Scientist: The target is the Shewanella type II secretion system protein GspB C-terminal domain-containing protein.

Target sequence: MPAKEQGGQGLILSSLLSGPQGRRAVINNQIYRQGDRIQGVVLSRIDQDSVLLADGRRLYLFQAITERKEKH

Starting minibinder: SPEEIYLKASYNEGGEKYEYELRMPAEMLDIEFLEKNFSAEELKVNLKALDEFEDEVKSSNVDPKDKKLFIKRIREFKKKIKEVLKRLQ

Modelled complex:
């Protein structure tokens, strides 16, 4: 069987969507809800501005992509 | 520094508050940024999430004026993603 996850790329949170039907987060190439697994780790909850994983990591929007630009 | 676009609309019904919130980085409106930093697969997933969310907002009891503004912004994000997808095939 081919592997589903190939790279060691970080998790990139690109959207947070919340409504009466629940909160969703777009991370890399999938849509996640509370309780889903990402790379074997449970997504503990989706907060207003971030996602908390069961291993203690907290993801903020574009944090891995939005490098600090040094325009000097 | 990263900037985000935050949209919120709500209504009250039967003593309960119902809310819709969307947070996306402002860079999601930048075609060149998207083309450089995302694969087509990643963009298609974001587009799907926005499509589904737009339908939820359309069917809601949010005040029509607030609903129009919220949907207009969602469609702007979708338009940018669709433009990039055309470039990526």
């Amino acid at each position: 069987m081919p592997a589903k996850e190939q790279g060691g790329q970080g998790l990139i949170l690109s959207s947070l969507l919340s409504g009466p039907q629940g909160r969703r987060a777009v991370i890399n190439n999938q849509i996640y809800r509370q309780g889903d697994r990402i790379q074997g780790v449970v997504l503990s909850r989706i907060d207003q501005d971030s996602v908390l994983l069961a291993d203690g990591r907290r993801l903020y929007l574009f944090q891995a992509i939005t490098e600090r630009k040094e325009k000097h | 520094s990263p900037e985000e676009i935050y949209l919120k609309a709500s209504y009250n019904e039967g003593g309960e508050k119902y809310e819709y919130e969307l947070r996306m980085p402002a860079e999601m409106l930048d075609i060149e940024f998207l083309e450089k930093n995302f694969s087509a697969e990643e963009l298609k997933v974001n587009l799907k999430a926005l499509d589904e969310f737009e339908d939820e907002v359309k069917s809601s009891n949010v005040d029509p004026k607030d609903k129009k503004l919220f949907i207009k912004r969602i469609r702007e994000f979708k338009k940018k993603i669709k433009e990039v997808l055309k470039r990526l095939q």

All structures and binding effects here are predicted, not measured.

If we introduce Arg23→Val, Pro25→Asn and Phe53→Thr, should we expect the binder to improve? Its Arg23 pairs backbones with target Leu16 and contacts Gln48 and Asp49, Pro25 rests against target Leu61 and Phe62, and Phe53 against target Leu17 and Ser18.

Colleague: No, expect a steep decline. No reliable bound arrangement emerges. Several supports probably weaken at once, so no single substitution can be blamed.

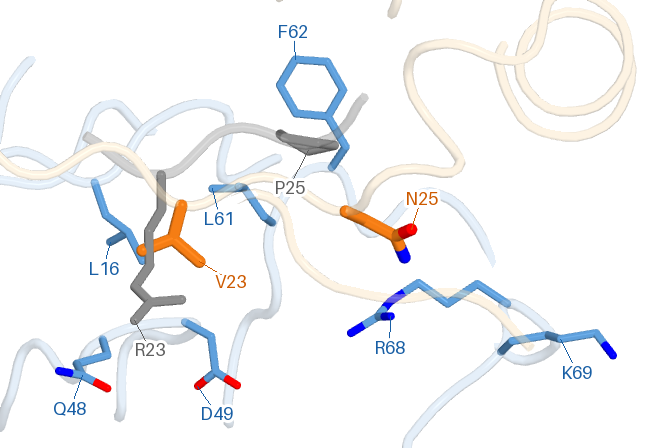
Arg23→Val and Pro25→Asn near target Leu16, Gln48 and Phe62, with old side chains gray, new ones orange and target residues blue. Each close-up shows one of several predicted models, with close polar atoms joined by dashes; the text follows the consensus of the predictions, so the two can differ.

Scientist: Binder Tyr20, on strand 2, lies against target Gly19 and Pro20, while Leu50, on helix 2, grazes target Leu17. Does Tyr20→Phe with Leu50→Val help, hurt or make no difference?

Colleague: It hurts badly in the prediction, leaving the binder's placement uncertain. The tyrosine hydroxyl may matter, or valine, a poorer helix former, may unsettle the fold.

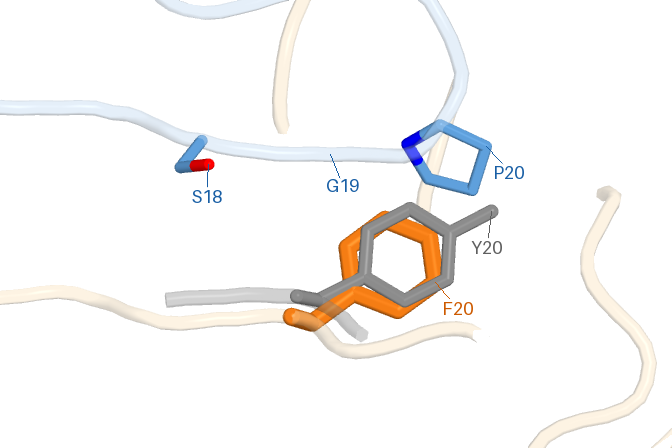
Tyr20→Phe, overlaid on the earlier design's pose, beside target Ser18, Gly19 and Pro20.

Scientist: Gain, loss or no change from Glu42→Ala, Ala49→Val and Phe53→Leu? Along binder helix 2, Glu42 meets target Asn28 and Asn29, Ala49 meets target Leu17 and Ile31, and Phe53 covers target Leu17 and Ser18.

Colleague: A large predicted loss, with no convincing docking. Together, the substitutions may spoil the fit of this helix face.

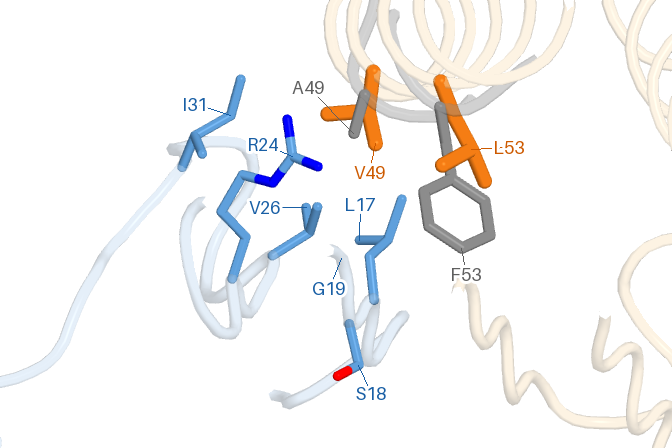
Ala49→Val and Phe53→Leu near target Leu17, Ser18, Val26 and Ile31.

Scientist: Is binding preserved in the Lys8→Val variant? Binder Lys8, on strand 1, has no lasting contact with the target.

Colleague: It is predicted to be preserved and improved, making this the best design so far. Val8 has no lasting contact either, but binder Pro25 and Met28 now reach target Ser14, while Ala49 loses target Leu17. Valine favors strands, so it may help by steadying the binder's sheet.

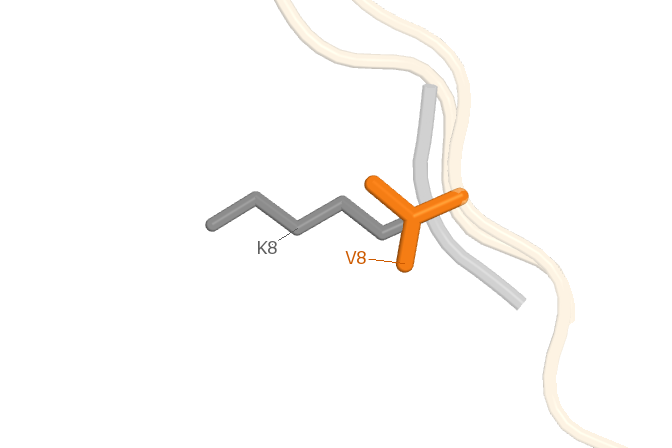
Lys8→Val, with no target residue close enough to draw.

Scientist: Building on that, tell me whether Glu19→Asp, Tyr20→Gln and Leu50→Gln together gain or lose affinity. Binder Glu19 skims target Ser18 through Pro20, Tyr20 covers target Gly19 and Pro20, and Leu50 brushes target Leu17.

Colleague: The variant loses much of its predicted affinity and cannot be placed reliably. Removing the ring could explain this, as could making a hydrophobic helix position polar.

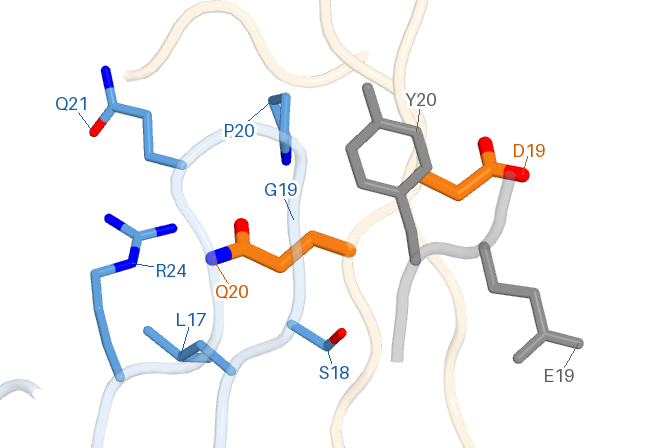
Tyr20→Gln and Glu19→Asp near target Ser18, Gly19 and Pro20.

Scientist: If we introduce only Tyr20→Asn, replacing that ring over target Gly19 and Pro20, should we expect improvement?

Colleague: No, expect a sharp decline. This substitution alone leaves no dependable complex. Glycine and proline offer a surface that suits a flat aromatic ring, and small, polar asparagine probably cannot cover it.

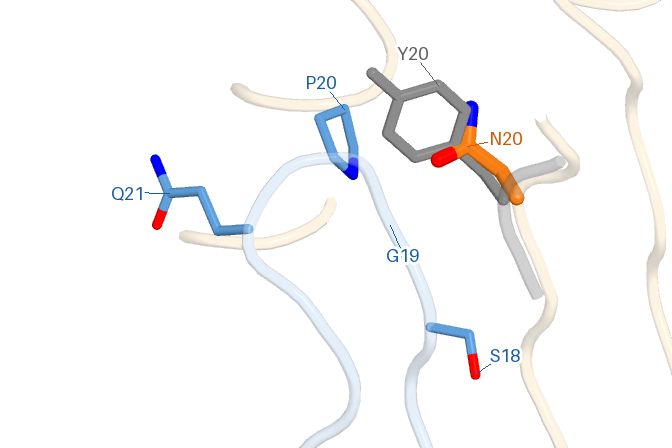
Tyr20→Asn beside target Gly19, Pro20 and Gln21.

Scientist: Rate Tyr6→His with Glu42→Met: helps, hurts or neutral? Binder Tyr6, on strand 1, hydrogen-bonds to target Gln48, and Glu42 sits against target Asn28 and Asn29.

Colleague: It helps, by prediction, and both carry forward. His6 gives up the hydrogen bond. Met42 contacts target Ile12 and Asn28 and has a backbone hydrogen bond with Asn29. Binder Lys48 also reaches target Ile31, and Ala49 regains target Leu17. Methionine plausibly suits hydrophobic Ile12 better than glutamate does, though its effect cannot be separated from that of His6.

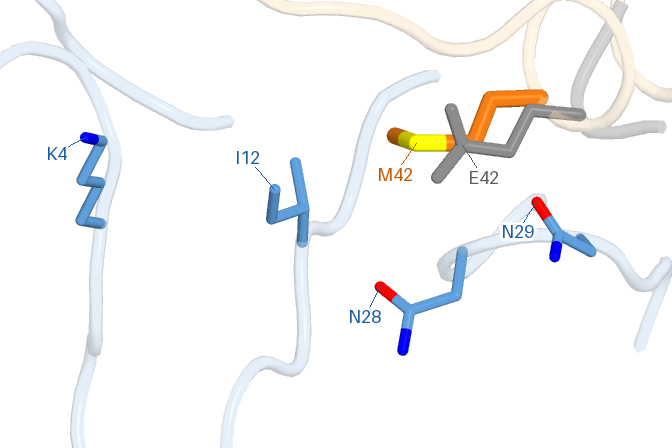
Glu42→Met near target Ile12, Asn28 and Asn29.

Scientist: Gain, loss or no change from Ala49→Val alone? The binder's alanine nestles against target Leu17 and Ile31.

Colleague: A predicted loss. Val49 keeps both neighbors and adds target Val26. Binder Glu52 gains a salt bridge to target Arg24, but Lys48 leaves target Ile31. Despite the added contacts, a branched side chain may crowd this spot or strain the helix.

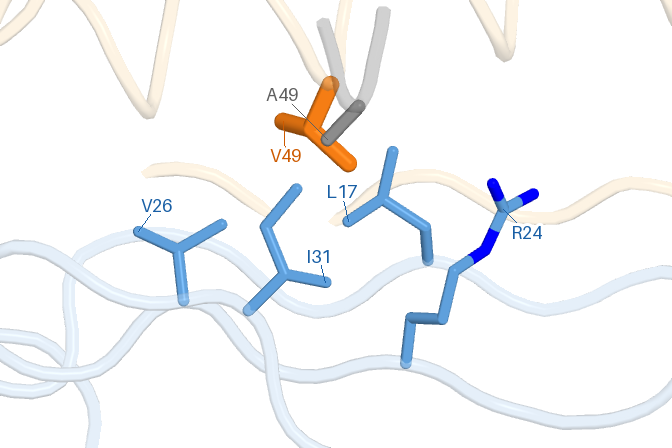
Ala49→Val among target Leu17, Val26 and Ile31.

Scientist: Is binding preserved with Pro2→Thr, Glu21→Gln and Phe33→Trp? Binder Pro2, in a loop, touches target Gln63. Glu21, on strand 2, pairs backbones with target Ser18 and hydrogen-bonds to Gln48. Phe33, on helix 1, meets target Phe62 and Ala64.

Colleague: Yes, essentially preserved in the prediction, so the best design so far stands. Those contacts with target Gln63, Gln48 and Ala64 disappear, but Gln21 keeps the backbone pairing and Trp33 still meets target Phe62. The retained interactions may be the more important ones.

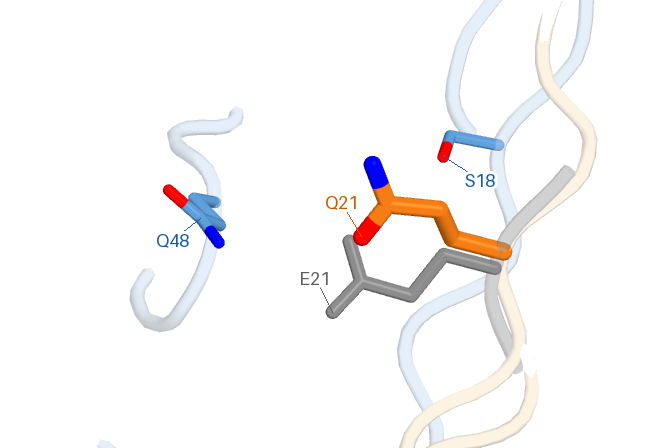
Glu21→Gln beside target Ser18 and Gln48.

Scientist: Tell me whether Met42→Ala with Lys48→Trp gains or loses affinity. Binder Met42 engages target Ile12, Asn28 and Asn29, and Lys48, on the same helix, leans on target Ile31.

Colleague: It loses predicted affinity. Ala42 touches only target Asn29, and Trp48 finds no steady partner. Uncovering the target's isoleucines is a likely cause, though either substitution could dominate.

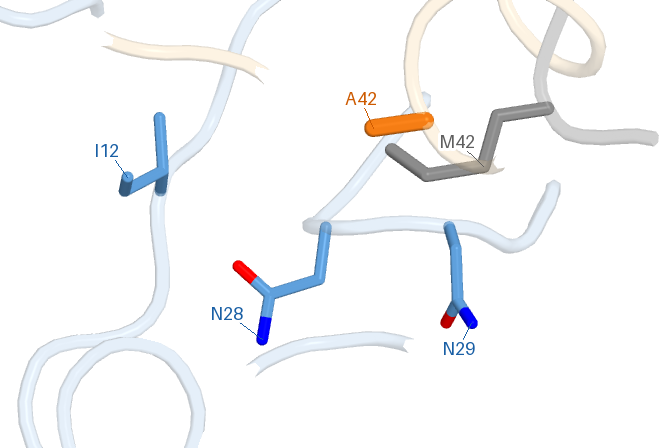
Met42→Ala near target Ile12, Asn28 and Asn29.

Scientist: Should we expect improvement from Asp30→Asn, Val45→Ala and Asn46→Gln? Binder Asp30, in a loop, has no stable target contact. On helix 2, Val45 touches target Asn29, Gln30 and Ile31, while Asn46 hydrogen-bonds to target Ser14 and Ser15 and touches Val26.

Colleague: Yes, improvement is expected, and this becomes the best design so far. Asn30 stays unengaged, Ala45 releases target Ile31, and Gln46 keeps asparagine's partners. Binder Glu4 now touches target Leu61, and Met42 settles against target Asn29. A smaller residue beside a longer one may seat the helix better, but the credit belongs to the set.

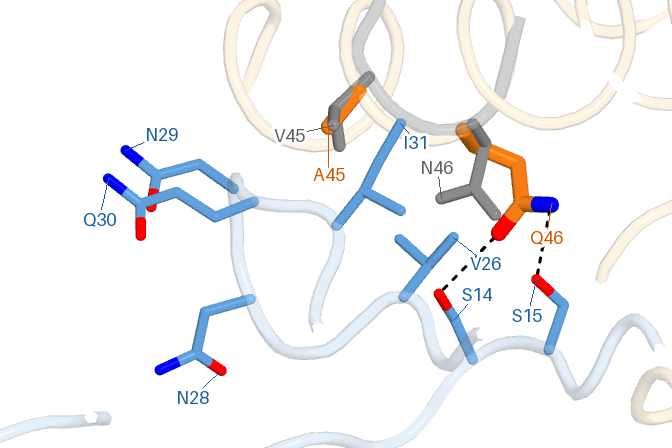
Val45→Ala and Asn46→Gln near target Ser14, Ser15, Val26 and Asn29.

Scientist: How would you rate Tyr18→Phe: helpful, harmful or neutral? Binder Tyr18, on strand 2, rests on target Pro20.

Colleague: Neutral, as modelled, and it is not kept. Phe18 holds the same contact, suggesting that the hydroxyl contributes little here.

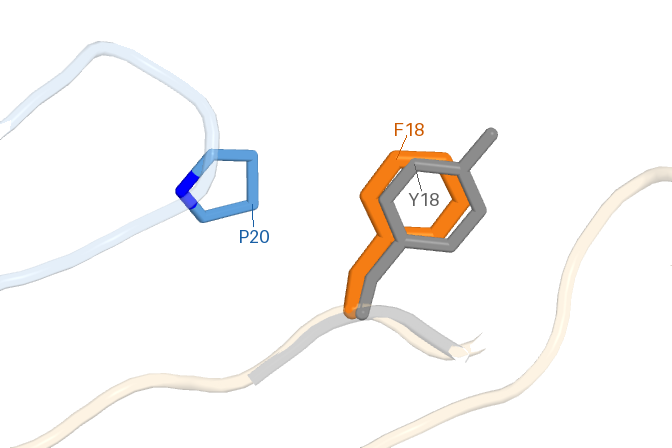
Tyr18→Phe beside target Pro20.

Scientist: Gain, loss or no change from Arg23→Met, Glu41→Gln and Ala45→Leu? Binder Arg23 pairs backbones with target Leu16, Glu41 on helix 2 just reaches target Asn29, and Ala45 contacts target Asn29 and Gln30.

Colleague: A large computed loss. Met23 keeps the pairing and adds target Leu61, Gln41 rests on target Asn29, and Leu45 adds target Ile31. However, binder Pro25, Glu27 and Lys48 lose contacts, and binder Glu4 sits close to the likewise negative target Asp49. Removing arginine may expose that repulsion, or leucine may crowd the helix.

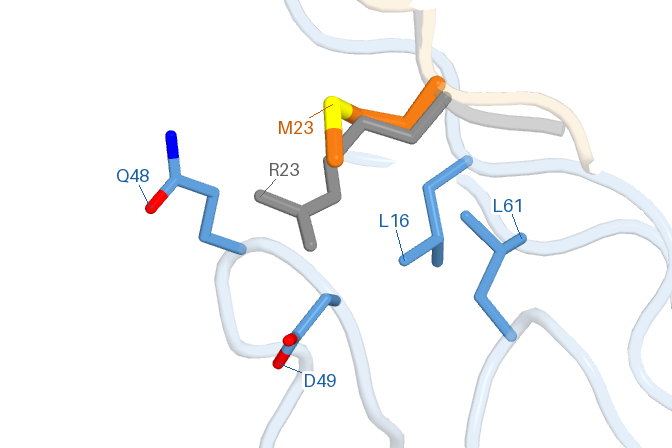
Arg23→Met near target Leu16, Asp49 and Leu61.

Scientist: Is binding preserved with Glu21→Asp, Phe53→Pro and Glu56→Asp? Binder Glu21 bonds to target Ser18 and Gln48, Phe53 covers target Leu17 and Ser18, and Glu56 on helix 2 forms a salt bridge with target Arg24.

Colleague: No, predicted binding is greatly reduced. Asp21 keeps only the backbone pairing, Pro53 touches only target Leu17, and Asp56 merely grazes target Gln21 as binder Glu52 takes over the bridge. Proline probably distorts the helix, and the shorter acids may add to the damage.

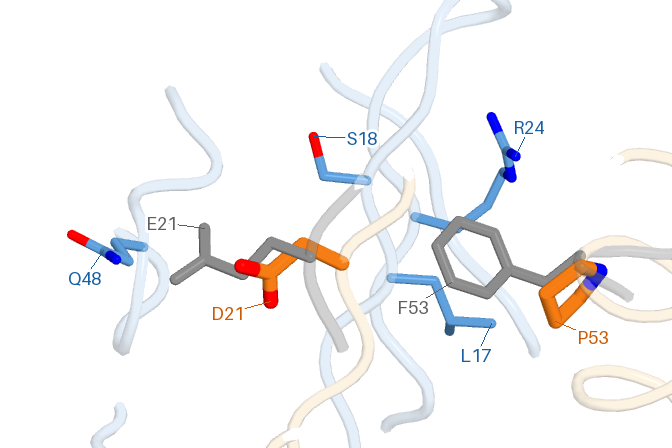
Glu21→Asp and Phe53→Pro near target Leu17, Ser18, Arg24 and Gln48.

Scientist: Does a variant with Glu27→Phe, Phe33→Gly and Met42→His gain or lose affinity? Binder Glu27, in a loop, and Phe33 both touch target Phe62 and Ala64, while Met42 contacts target Ile12, Asn28 and Asn29.

Colleague: It loses affinity heavily in the prediction. Phe27 retains only target Phe62, His42 only target Asn28, and Gly33 has no steady partner. Binder Met28 also slips off target Phe62. Lost hydrophobic coverage is a plausible cause, and glycine may loosen helix 1.

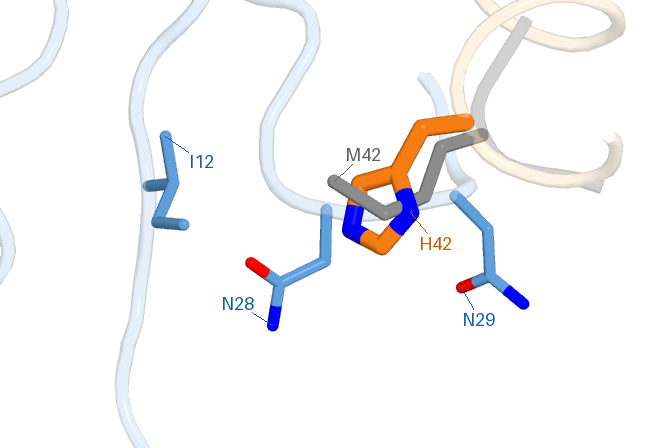
Met42→His near target Ile12, Asn28 and Asn29.

Scientist: If we introduce Ala49→Ile and Glu56→Asp, should we expect improvement? Binder Ala49 faces target Leu17 and Ile31, and Glu56 pairs with target Arg24.

Colleague: No, expect a large decline. Ile49 adds target Val26 and Asp56 keeps the salt bridge, but binder Pro25, Glu27 and Ala45 lose target Ser14, Ala64 and Gln30, respectively. Crowding at position 49 would fit the valine result, although Asp56 may contribute.

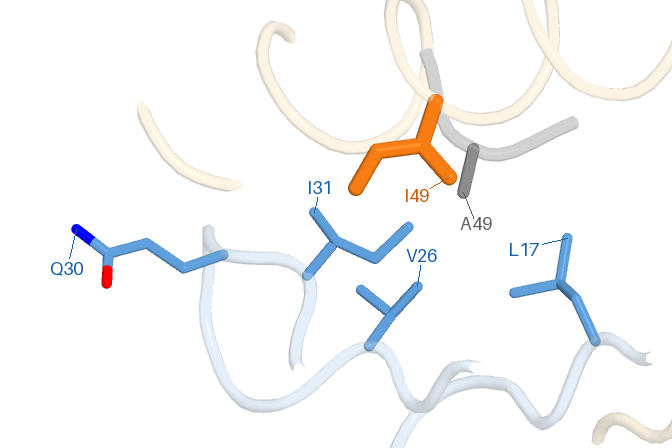
Ala49→Ile among target Leu17, Val26, Gln30 and Ile31.

Scientist: Which design is best overall?

Colleague: The one carrying Tyr6→His, Lys8→Val, Asp30→Asn, Glu42→Met, Val45→Ala and Asn46→Gln, which is predicted to be far better than the start.

Its sequence: SPEEIHLVASYNEGGEKYEYELRMPAEMLNIEFLEKNFSAEMLKAQLKALDEFEDEVKSSNVDPKDKKLFIKRIREFKKKIKEVLKRLQ

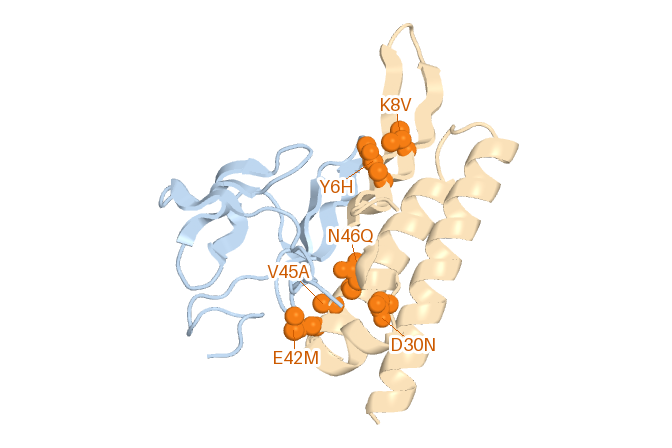
The final complex, with the target pale blue, the binder pale orange and side chains that differ from the start as orange spheres.

Scientist: What does this target want from a binder?

Colleague: The predictions favor a strand whose positions 21 and 23 pair backbones with target Ser18 and Leu16, with aromatic rings over target Pro20. Binder position 18 accepts tyrosine or phenylalanine, while position 20 is best left as tyrosine. Binder Pro25, Met28, Phe33 and Phe38 supply hydrophobic cover for target Phe62.

On helix 2, the favored combination has methionine at 42 reaching target Ile12, small alanines at 45 and 49, glutamine at 46 bonding to target Ser14 and Ser15, phenylalanine at 53 over target Leu17, and glutamate at 56 opposite target Arg24. Away from the interface, the predictions favor valine at binder position 8.

They argue most directly against asparagine at 20 and branched bulk at 49. Less certainly, since these come in combinations, they argue against enlarging Ala45, replacing Arg23 or Met42, and putting proline or glycine in the contacting helices.